# Designing a minibinder against a VapC family toxin

The target is a type II toxin-antitoxin system VapC family toxin from Paracoccaceae.

Target sequence: MRILVDTQALLWWLMDSERLGAKARRIFVSDEPVVSPVVLWEIAIKASLGKLSADVSEVSRVIAEQGLERLGISDRHMTSLQALPFHHRDPFDRMLIAQSEAEAMPLLTSDAKIARYGIAILDSTQ

Starting binder sequence: MSEKLIEAVRKMLKENPDWRISALFQDKNGEVTLNMYDASQFDEAVEIAKEKGLTLFALLYDKDGEDMELPPVVVNQ

In silico complex, binder last:
């Protein structure tokens, strides 16, 4: 099953963090985790602001080494983004929600507020 | 891309010279390149996208980045 992963879930996986739940770990091992460039974009911005200590080049390299699928941004994704109700202000979350909706892919996240958008979510802490 | 959108962004950046631009350039194959620009370099980023036939996704944010509330600006080829 193809599952879109958010930035936090990916970073927890790469760092072998105990915060990533057992079900979420099985997604990375046995399902098809999908990484949007939005995740790398969020990492790059937050690192440049000193809010995150991850290196975009290293994250990108490990994504490739683990064979994680990458998903580009399509016109359909942007159309979905334009139509999203404004429940949430984080632009990276909004872009991931739009991609999840357009691709009919569940989103792996720890943010319960995303359920308001009516997309399928999987809890990254479980 | 609408010239009105470009002009609105220029005006906003002129009023906020300490803002940054995070640019994601995507080609027709979905390959992406990320670049960071100062507020004064928006036209440079737009010209790169036009010259190379790329789609530019630009996030504008203040120097603190506390609230990235503005939606991404999309500049099509």
């Amino acid at each position: 099953m193809r599952i879109l992963v958010d930035t936090q879930a990916l970073l927890w996986w790469l760092m072998d963090s105990e915060r990533l739940g057992a079900k979420a770990r099985r997604i990375f091992v046995s399902d098809e985790p999908v990484v949007s460039p939005v995740v790398l974009w969020e990492i790059a911005i937050k690192a440049s602001l000193g809010k995150l200590s991850a290196d975009v080049s290293e994250v990108s390299r490990v994504i490739a080494e683990q064979g994680l699928e990458r998903l580009g941004i399509s016109d359909r994704h942007m159309t979905s983004l334009q139509a999203l109700p404004f429940h949430h202000r984080d632009p990276f979350d909004r872009m991931l929600i739009a991609q999840s909706e357009a691709e009919a892919m569940p989103l792996l996240t720890s943010d319960a507020k995303i359920a308001r958008y009516g997309i399928a979510i999987l809890d990254s802490t479980q | 891309m609408s010239e009105k959108l470009i002009e609105a962004v220029r005006k906003m950046l002129k009023e906020n010279p300490d803002w940054r631009i995070s640019a994601l350039f995507q080609d027709k194959n979905g390959e992406v390149t990320l670049n960071m620009y100062d507020a004064s370099q928006f036209d440079e980023a737009v010209e790169i996208a036009k010259e190379k036939g790329l789609t530019l996704f630009a996030l504008l944010y203040d120097k603190d980045g506390e609230d990235m509330e503005l939606p991404p600006v999309v500049v099509n080829q």

All structures and binding effects here are computational predictions, not experimental measurements.

## The binder's sheet and the loop that follows it

Q: Binder Leu24 rests on target Pro37 and Trp41, binder Phe57 meets target Trp41, Ile73 and Met78, and binder Glu69 forms a salt bridge with target Arg89. Would Leu24Val/Phe57Tyr/Glu69Arg make the predicted complex more or less stable?

A: Far less stable, so the starting design remains the parent, the design on which the next variant is built. No reliable binding pose emerges. Lost packing, a buried hydroxyl or charge repulsion could each contribute.

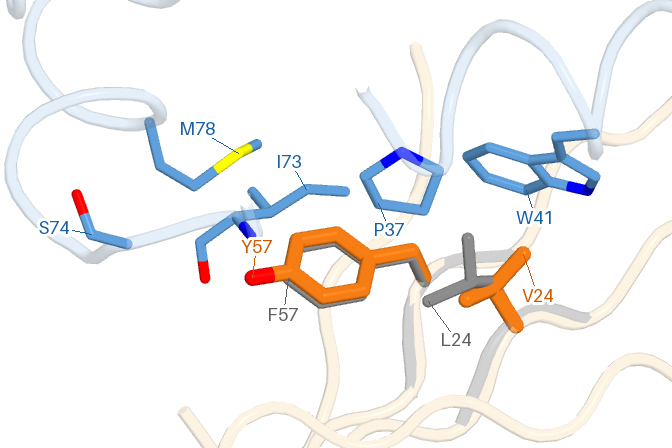
Phe57Tyr and Leu24Val laid onto the parent's pose near target Pro37, Trp41, Ile73 and Met78, with old side chains gray, new ones orange and target residues blue. Each close-up shows one of several predicted models, with close polar atoms joined by dashes; the discussion ignores those that don't recur across predictions.

Q: Met36, on the binder's second strand, only grazes target Ser48. Is Met36Phe predicted to weaken binding?

A: No, it strengthens predicted binding, and this variant becomes the parent. The ring lies against target Ala44, Ile45 and Ser48, although binder Tyr61 loses its packing with target Ile45. A broad, rigid side chain probably covers this helix surface better.

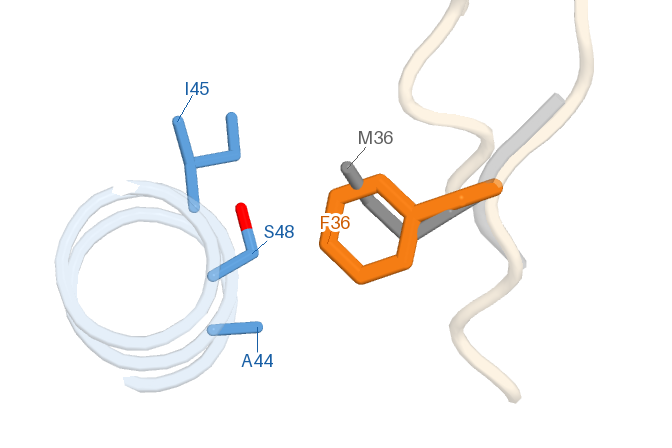
Met36Phe beside target Ala44, Ile45 and Ser48.

Q: Leu34, on the same binder strand, contacts target Leu40 and Trp41, while binder loop residues Glu69 and Leu70 have no consistent partner in this parent. Can you tell me if Leu34Ile/Glu69Ile/Leu70Met compromises modelled binding?

A: It doesn't; modelled binding improves, and all three substitutions carry forward. Binder Ile34 keeps both contacts and adds target Ala44, binder Met70 reaches target Trp41 and Pro91, and binder Ile69 stays unengaged. The added nonpolar packing may explain the gain, but no single substitution can be credited.

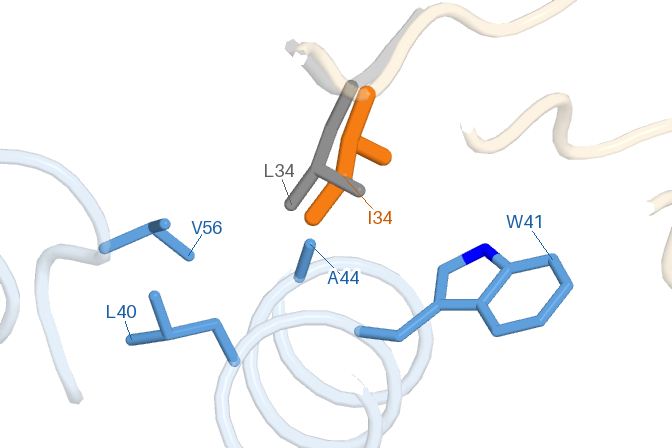
Leu34Ile among target Leu40, Trp41, Ala44 and Val56.

Q: Binder Phe36 covers target Ala44, Ile45 and Ser48. Leu59, on the binder's third strand, contacts target Trp41, Ile45, Pro91 and Phe92, and binder Pro72 brushes target Met78. With Phe36Met/Leu59Ile/Pro72Tyr, would the computed complex be more or less stable?

A: Less stable, and the parent is kept. Binder Met36 lacks the contact with target Ser48, while binder Ile59 keeps the same partners and Tyr72 finds none. Losing the ring is a plausible cause, since this reverses an earlier gain.

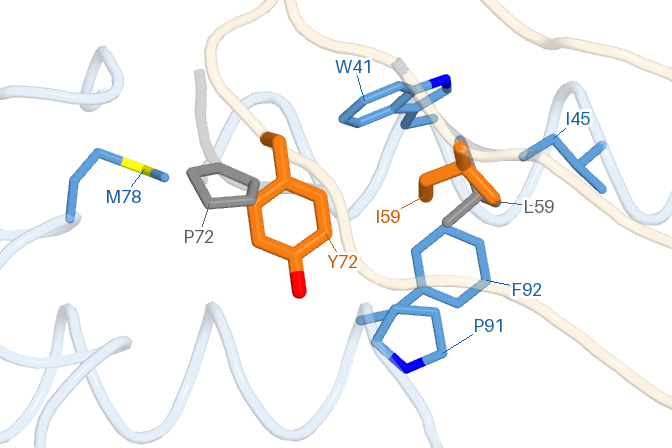
Leu59Ile and Pro72Tyr with target Trp41, Ile45, Met78, Pro91 and Phe92.

Q: Ser22, on the binder's first strand, hydrogen-bonds to target Trp41 and sits against it and Ile45. Binder Val32 contacts target Pro37, and binder Pro71 has no lasting contact. Does Ser22Ala/Val32Ser/Pro71Leu weaken predicted binding?

A: Yes, it does, so the parent stays. Binder Ala22 bonds to target Trp41 through its backbone but no longer packs against it, binder Ser32 hardly reaches target Pro37, and binder Leu71 remains free. These losses seem to outweigh new contacts from binder Gln26 and Met70 to target Ile73 and Met95, respectively.

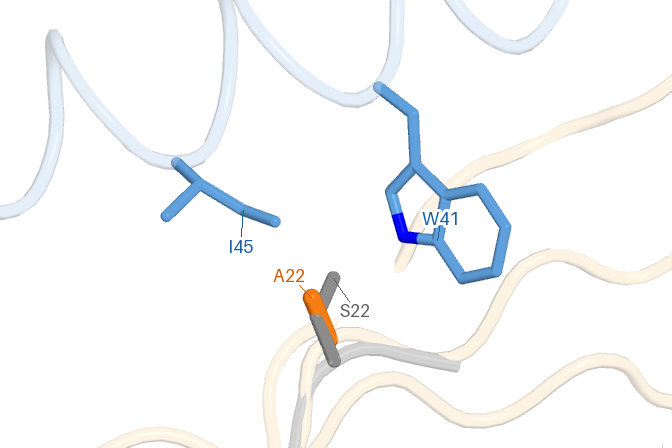
Ser22Ala next to target Trp41 and Ile45.

## Around target Lys51, Arg89 and the Trp41 helix

Q: Gly65, in the binder's loop, lightly touches target Leu49 and Lys51. Is Gly65Asp expected to compromise binding?

A: Yes, predicted binding is compromised, and the substitution is dropped. The aspartate finds no steady partner. Binder Asp64 loses its backbone hydrogen bond to target Lys51, and binder Met68 leaves target Pro91 and Phe92, though binder Ile69 picks up that proline. Glycine may permit a loop shape that aspartate disfavors.

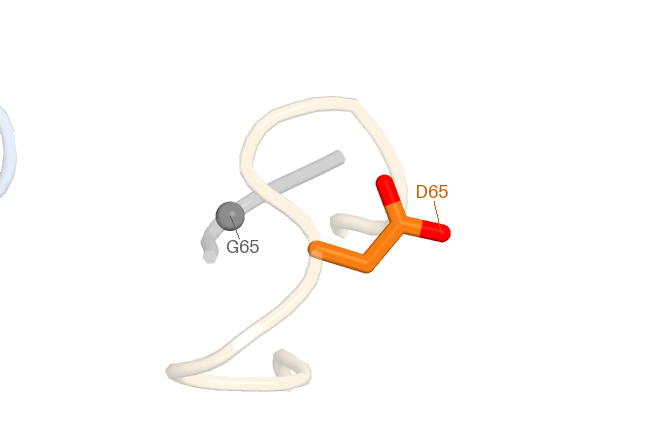
Gly65Asp, with the parent laid onto the variant's pose.

Q: Ala58, on the binder's third strand, makes only a glancing contact with target Trp41. If Ala58Val went in, would the modelled complex be more or less stable?

A: About equally stable, and the parent is retained. Valine makes the same marginal contact, so its extra bulk probably adds nothing to the interface.

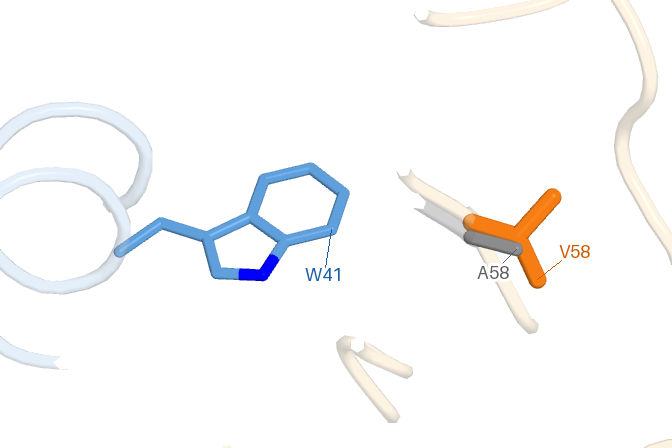
Ala58Val near target Trp41.

Q: Binder Gln26 contacts target Gly72 and hydrogen-bonds to the backbone of target Ile73. Binder Phe36 covers target Ala44, Ile45 and Ser48, and binder Glu66 forms a salt bridge with target Lys51. Does Gln26Met/Phe36Leu/Glu66Lys weaken computed binding?

A: Yes, greatly, and the variant is set aside. It cannot be placed on the target with confidence. Methionine lacks glutamine's hydrogen-bonding amide, leucine offers less surface than phenylalanine, and the new lysine could repel target Lys51, but these effects cannot be separated.

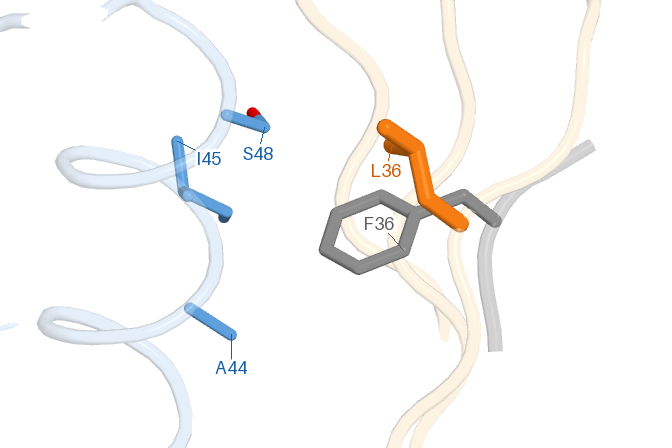
Phe36Leu with target Ala44, Ile45 and Ser48.

Q: Binder loop residue Asp67 just reaches target Arg89. Can you tell me if Asp67Leu compromises predicted binding?

A: No, predicted binding is intact, though the parent stays. Leucine also only skims the arginine, suggesting that the negative charge contributes little in this parent.

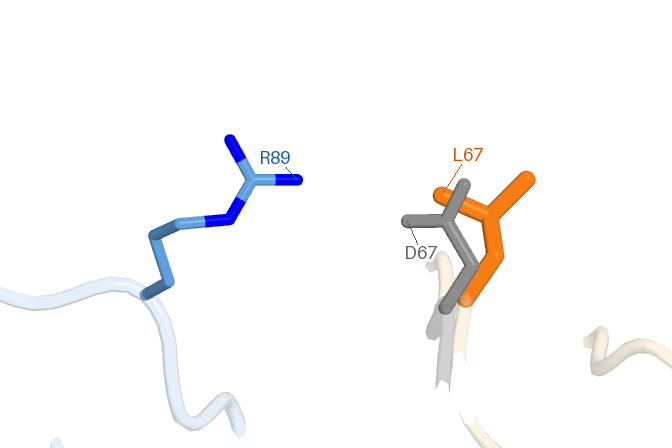
Asp67Leu beside target Arg89.

## The surface centered on target Trp41

Q: Binder Ser22 engages target Trp41 and Ile45, binder Phe36 covers target Ala44, Ile45 and Ser48, and binder Lys63 grazes target Leu49. Would Ser22Ala/Phe36Asn/Lys63Pro leave the predicted complex more or less stable?

A: Much less stable, so none is kept. Binder Ala22 and Pro63 retain their neighbors, but binder Asn36 scarcely meets target Ala44 and Ser48. Binder Ile34, Asp64 and Met70 also lose their respective links to target Ala44, Lys51 and Pro91. A small polar amide probably suits this largely nonpolar patch poorly, and proline may distort the loop.

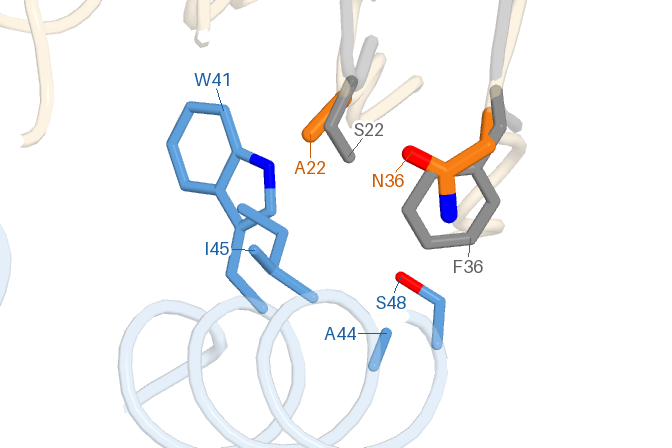
Ser22Ala and Phe36Asn with target Trp41, Ala44, Ile45 and Ser48.

Q: Leu24, on the binder's first strand, rests on target Pro37 and Trp41. Is Leu24Ala predicted to weaken binding?

A: Yes, by a large margin, so leucine stays. Alanine still meets target Trp41 but loses Pro37, and a new contact between binder Gln26 and target Ile73 does not compensate. Leucine's reach appears necessary to fill this space.

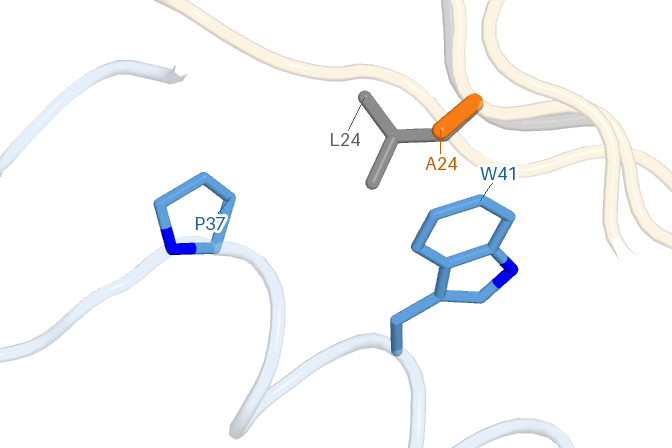
Leu24Ala next to target Pro37 and Trp41.

Q: Binder Ser22 lies against target Trp41 and Ile45, hydrogen-bonding to the tryptophan. Does Ser22Tyr compromise modelled binding?

A: Yes, severely, and the parent is unchanged. There is no dependable pose from which to read contacts, but the large ring probably cannot fit where serine sits.

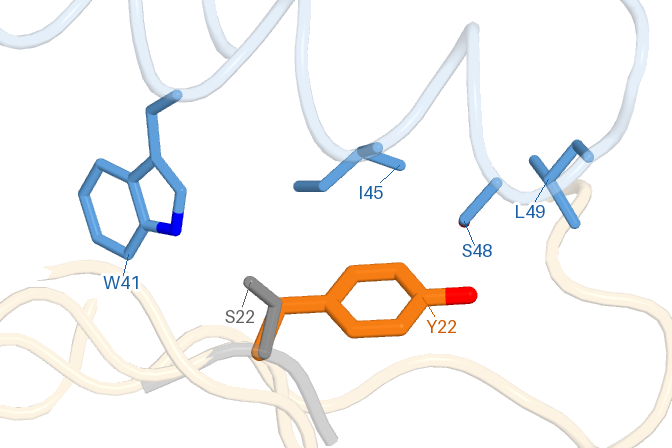
Ser22Tyr with target Trp41, Ile45, Ser48 and Leu49.

Q: Binder Ser22 and Phe36 together contact target Trp41, Ala44, Ile45 and Ser48, while binder Ala58 brushes the tryptophan. With Ser22Ala/Phe36Val/Ala58Leu, would the computed complex be more or less stable?

A: Less stable, and the variant is dropped. Binder Ala22 has a backbone hydrogen bond to target Trp41 but loses its packing there, binder Val36 misses target Ile45, and binder Leu58 remains peripheral. Binder Ile34 and Met70 lose target Ala44 and Pro91, respectively. Thinner packing likely outweighs new hydrogen bonds from binder Arg20 and Tyr61 to target Ser48.

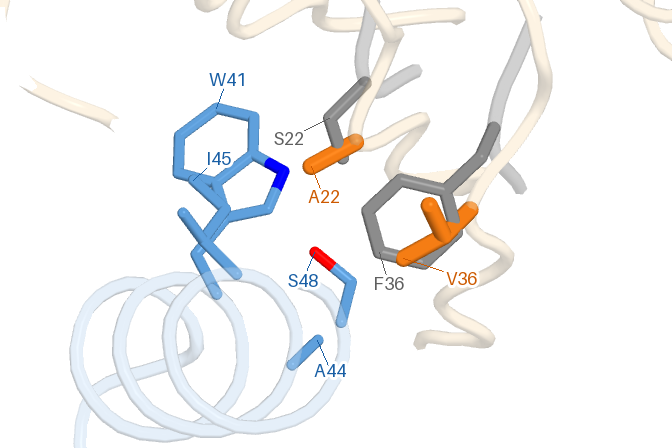
Phe36Val and Ser22Ala beside target Trp41, Ala44, Ile45 and Ser48.

## Between the Trp41 helix and target Pro91

Q: Binder Val32 contacts target Pro37, binder Tyr61 skims target Ile45, Ser48 and Leu49, and binder Met70 lies on target Trp41 and Pro91. Does Val32Ser/Tyr61Phe/Met70Pro weaken predicted binding?

A: Yes, it does, and the parent stands. Binder Ser32, Phe61 and Pro70 retain only faint contact with target Pro37, Leu49 and Pro91, respectively. Reduced nonpolar coverage is the likely cause, though each substitution's share is unknown.

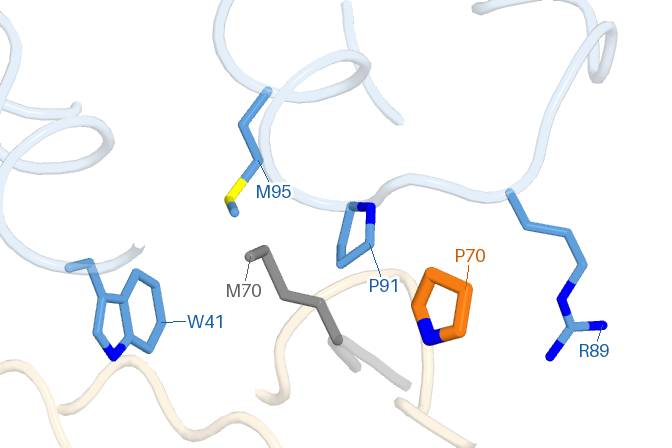
Met70Pro near target Trp41, Arg89, Pro91 and Met95.

Q: Binder Leu24 meets target Pro37 and Trp41; binder Phe36 covers target Ala44, Ile45 and Ser48; and binder Leu59 contacts target Trp41, Ile45, Pro91 and Phe92. Is Leu24Met/Phe36Met/Leu59Val expected to compromise binding?

A: Yes, predicted binding suffers, and the parent is kept. Binder Met24 adds target Ile73, but binder Met36 loses target Ser48 and binder Val59 loses target Pro91. Removal of the aromatic ring is again a reasonable suspect.

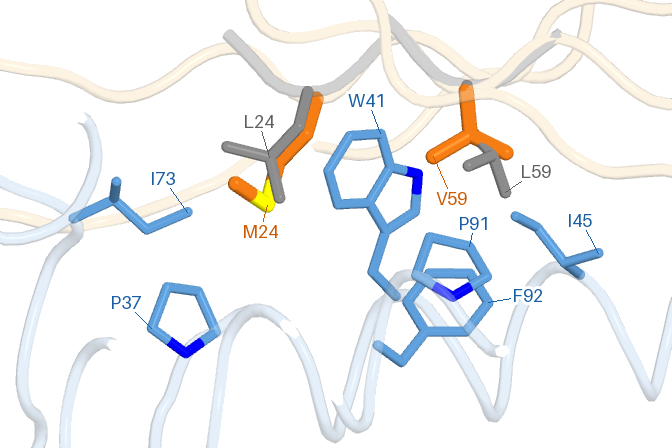
Leu59Val and Leu24Met among target Pro37, Trp41, Ile45, Ile73, Pro91 and Phe92.

Q: Lys4 and Leu5, in the binder's first helix, make no consistent target contact, while binder Leu59 meets target Trp41, Ile45, Pro91 and Phe92. Would Lys4Glu/Leu5Ile/Leu59Val make the modelled complex more or less stable?

A: More stable, and this variant becomes the parent. The helix positions remain unengaged, and binder Val59 loses target Pro91 while keeping its other partners. The contacts do not explain the gain.

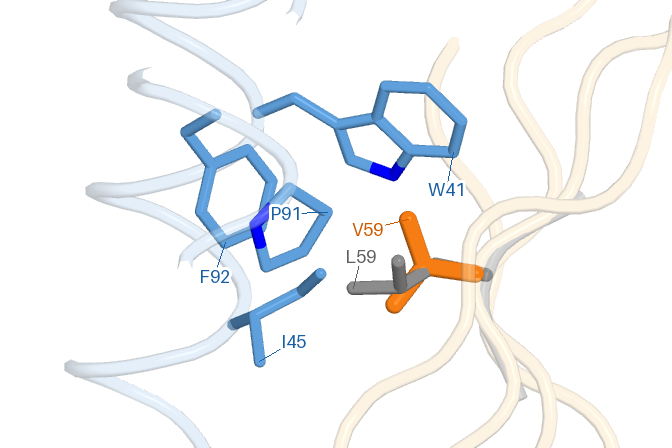
Leu59Val with target Trp41, Ile45, Pro91 and Phe92.

Q: Binder Ser22 still hydrogen-bonds to target Trp41 and nestles against it and Ile45. Does Ser22Met weaken computed binding?

A: Yes, sharply, so serine stays. No trustworthy pose is found. As with tyrosine, crowding is the likely problem, even for a flexible side chain.

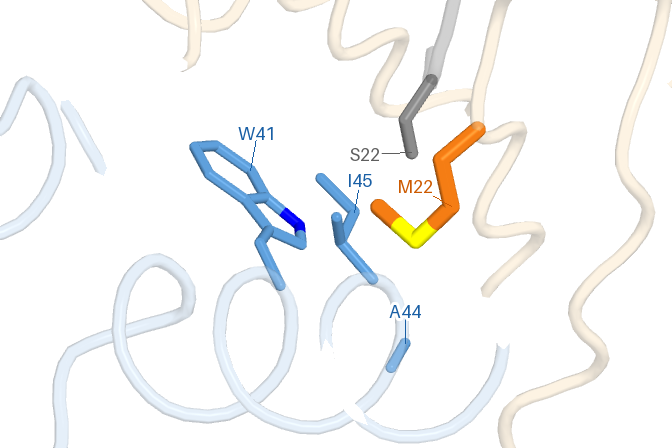
Ser22Met beside target Trp41, Ala44 and Ile45.

## The whole interface

The best design carries Lys4Glu/Leu5Ile/Leu34Ile/Met36Phe/Leu59Val/Glu69Ile/Leu70Met. It is predicted to bind far better than the starting design, with a confidently modelled interface.

Final binder sequence: MSEEIIEAVRKMLKENPDWRISALFQDKNGEVTINFYDASQFDEAVEIAKEKGLTLFAVLYDKDGEDMIMPPVVVNQ

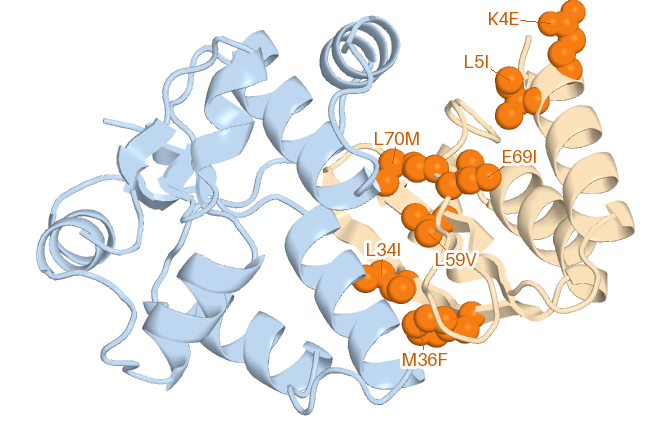
The final complex, with the target pale blue, the binder pale orange and side chains that differ from the start as orange spheres.

The predictions favor a largely nonpolar cradle for target Trp41, formed by binder Ser22, Leu24, Ile34, Phe57, Val59 and Met70. Single substitutions give the clearest preferences in the binder: a small serine at 22, a leucine at 24 long enough to reach target Pro37, phenylalanine at 36 to cover target Ala44, Ile45 and Ser48, and glycine at 65 in the loop. Support for nonpolar side chains at binder positions 32, 34, 59 and 70 comes only from combined substitutions.

Around this core, the final model places binder Tyr61 on target Ile45 and Leu49, and binder Met68 on target Pro91 and Phe92. Polar contacts complete the rim: binder Gln26 with the backbone of target Ile73, binder Asp64 and Glu66 with target Lys51, binder Asn76 with target Asp75, and binder Asp67, replaceable in an earlier parent, with target Arg89.

The predictions disfavor bulk at binder position 22, trimming 24 to alanine, giving up the ring at 36 and placing aspartate at 65. Less certainly, they also disfavor serine at 32 and positive charges facing target Lys51 or Arg89.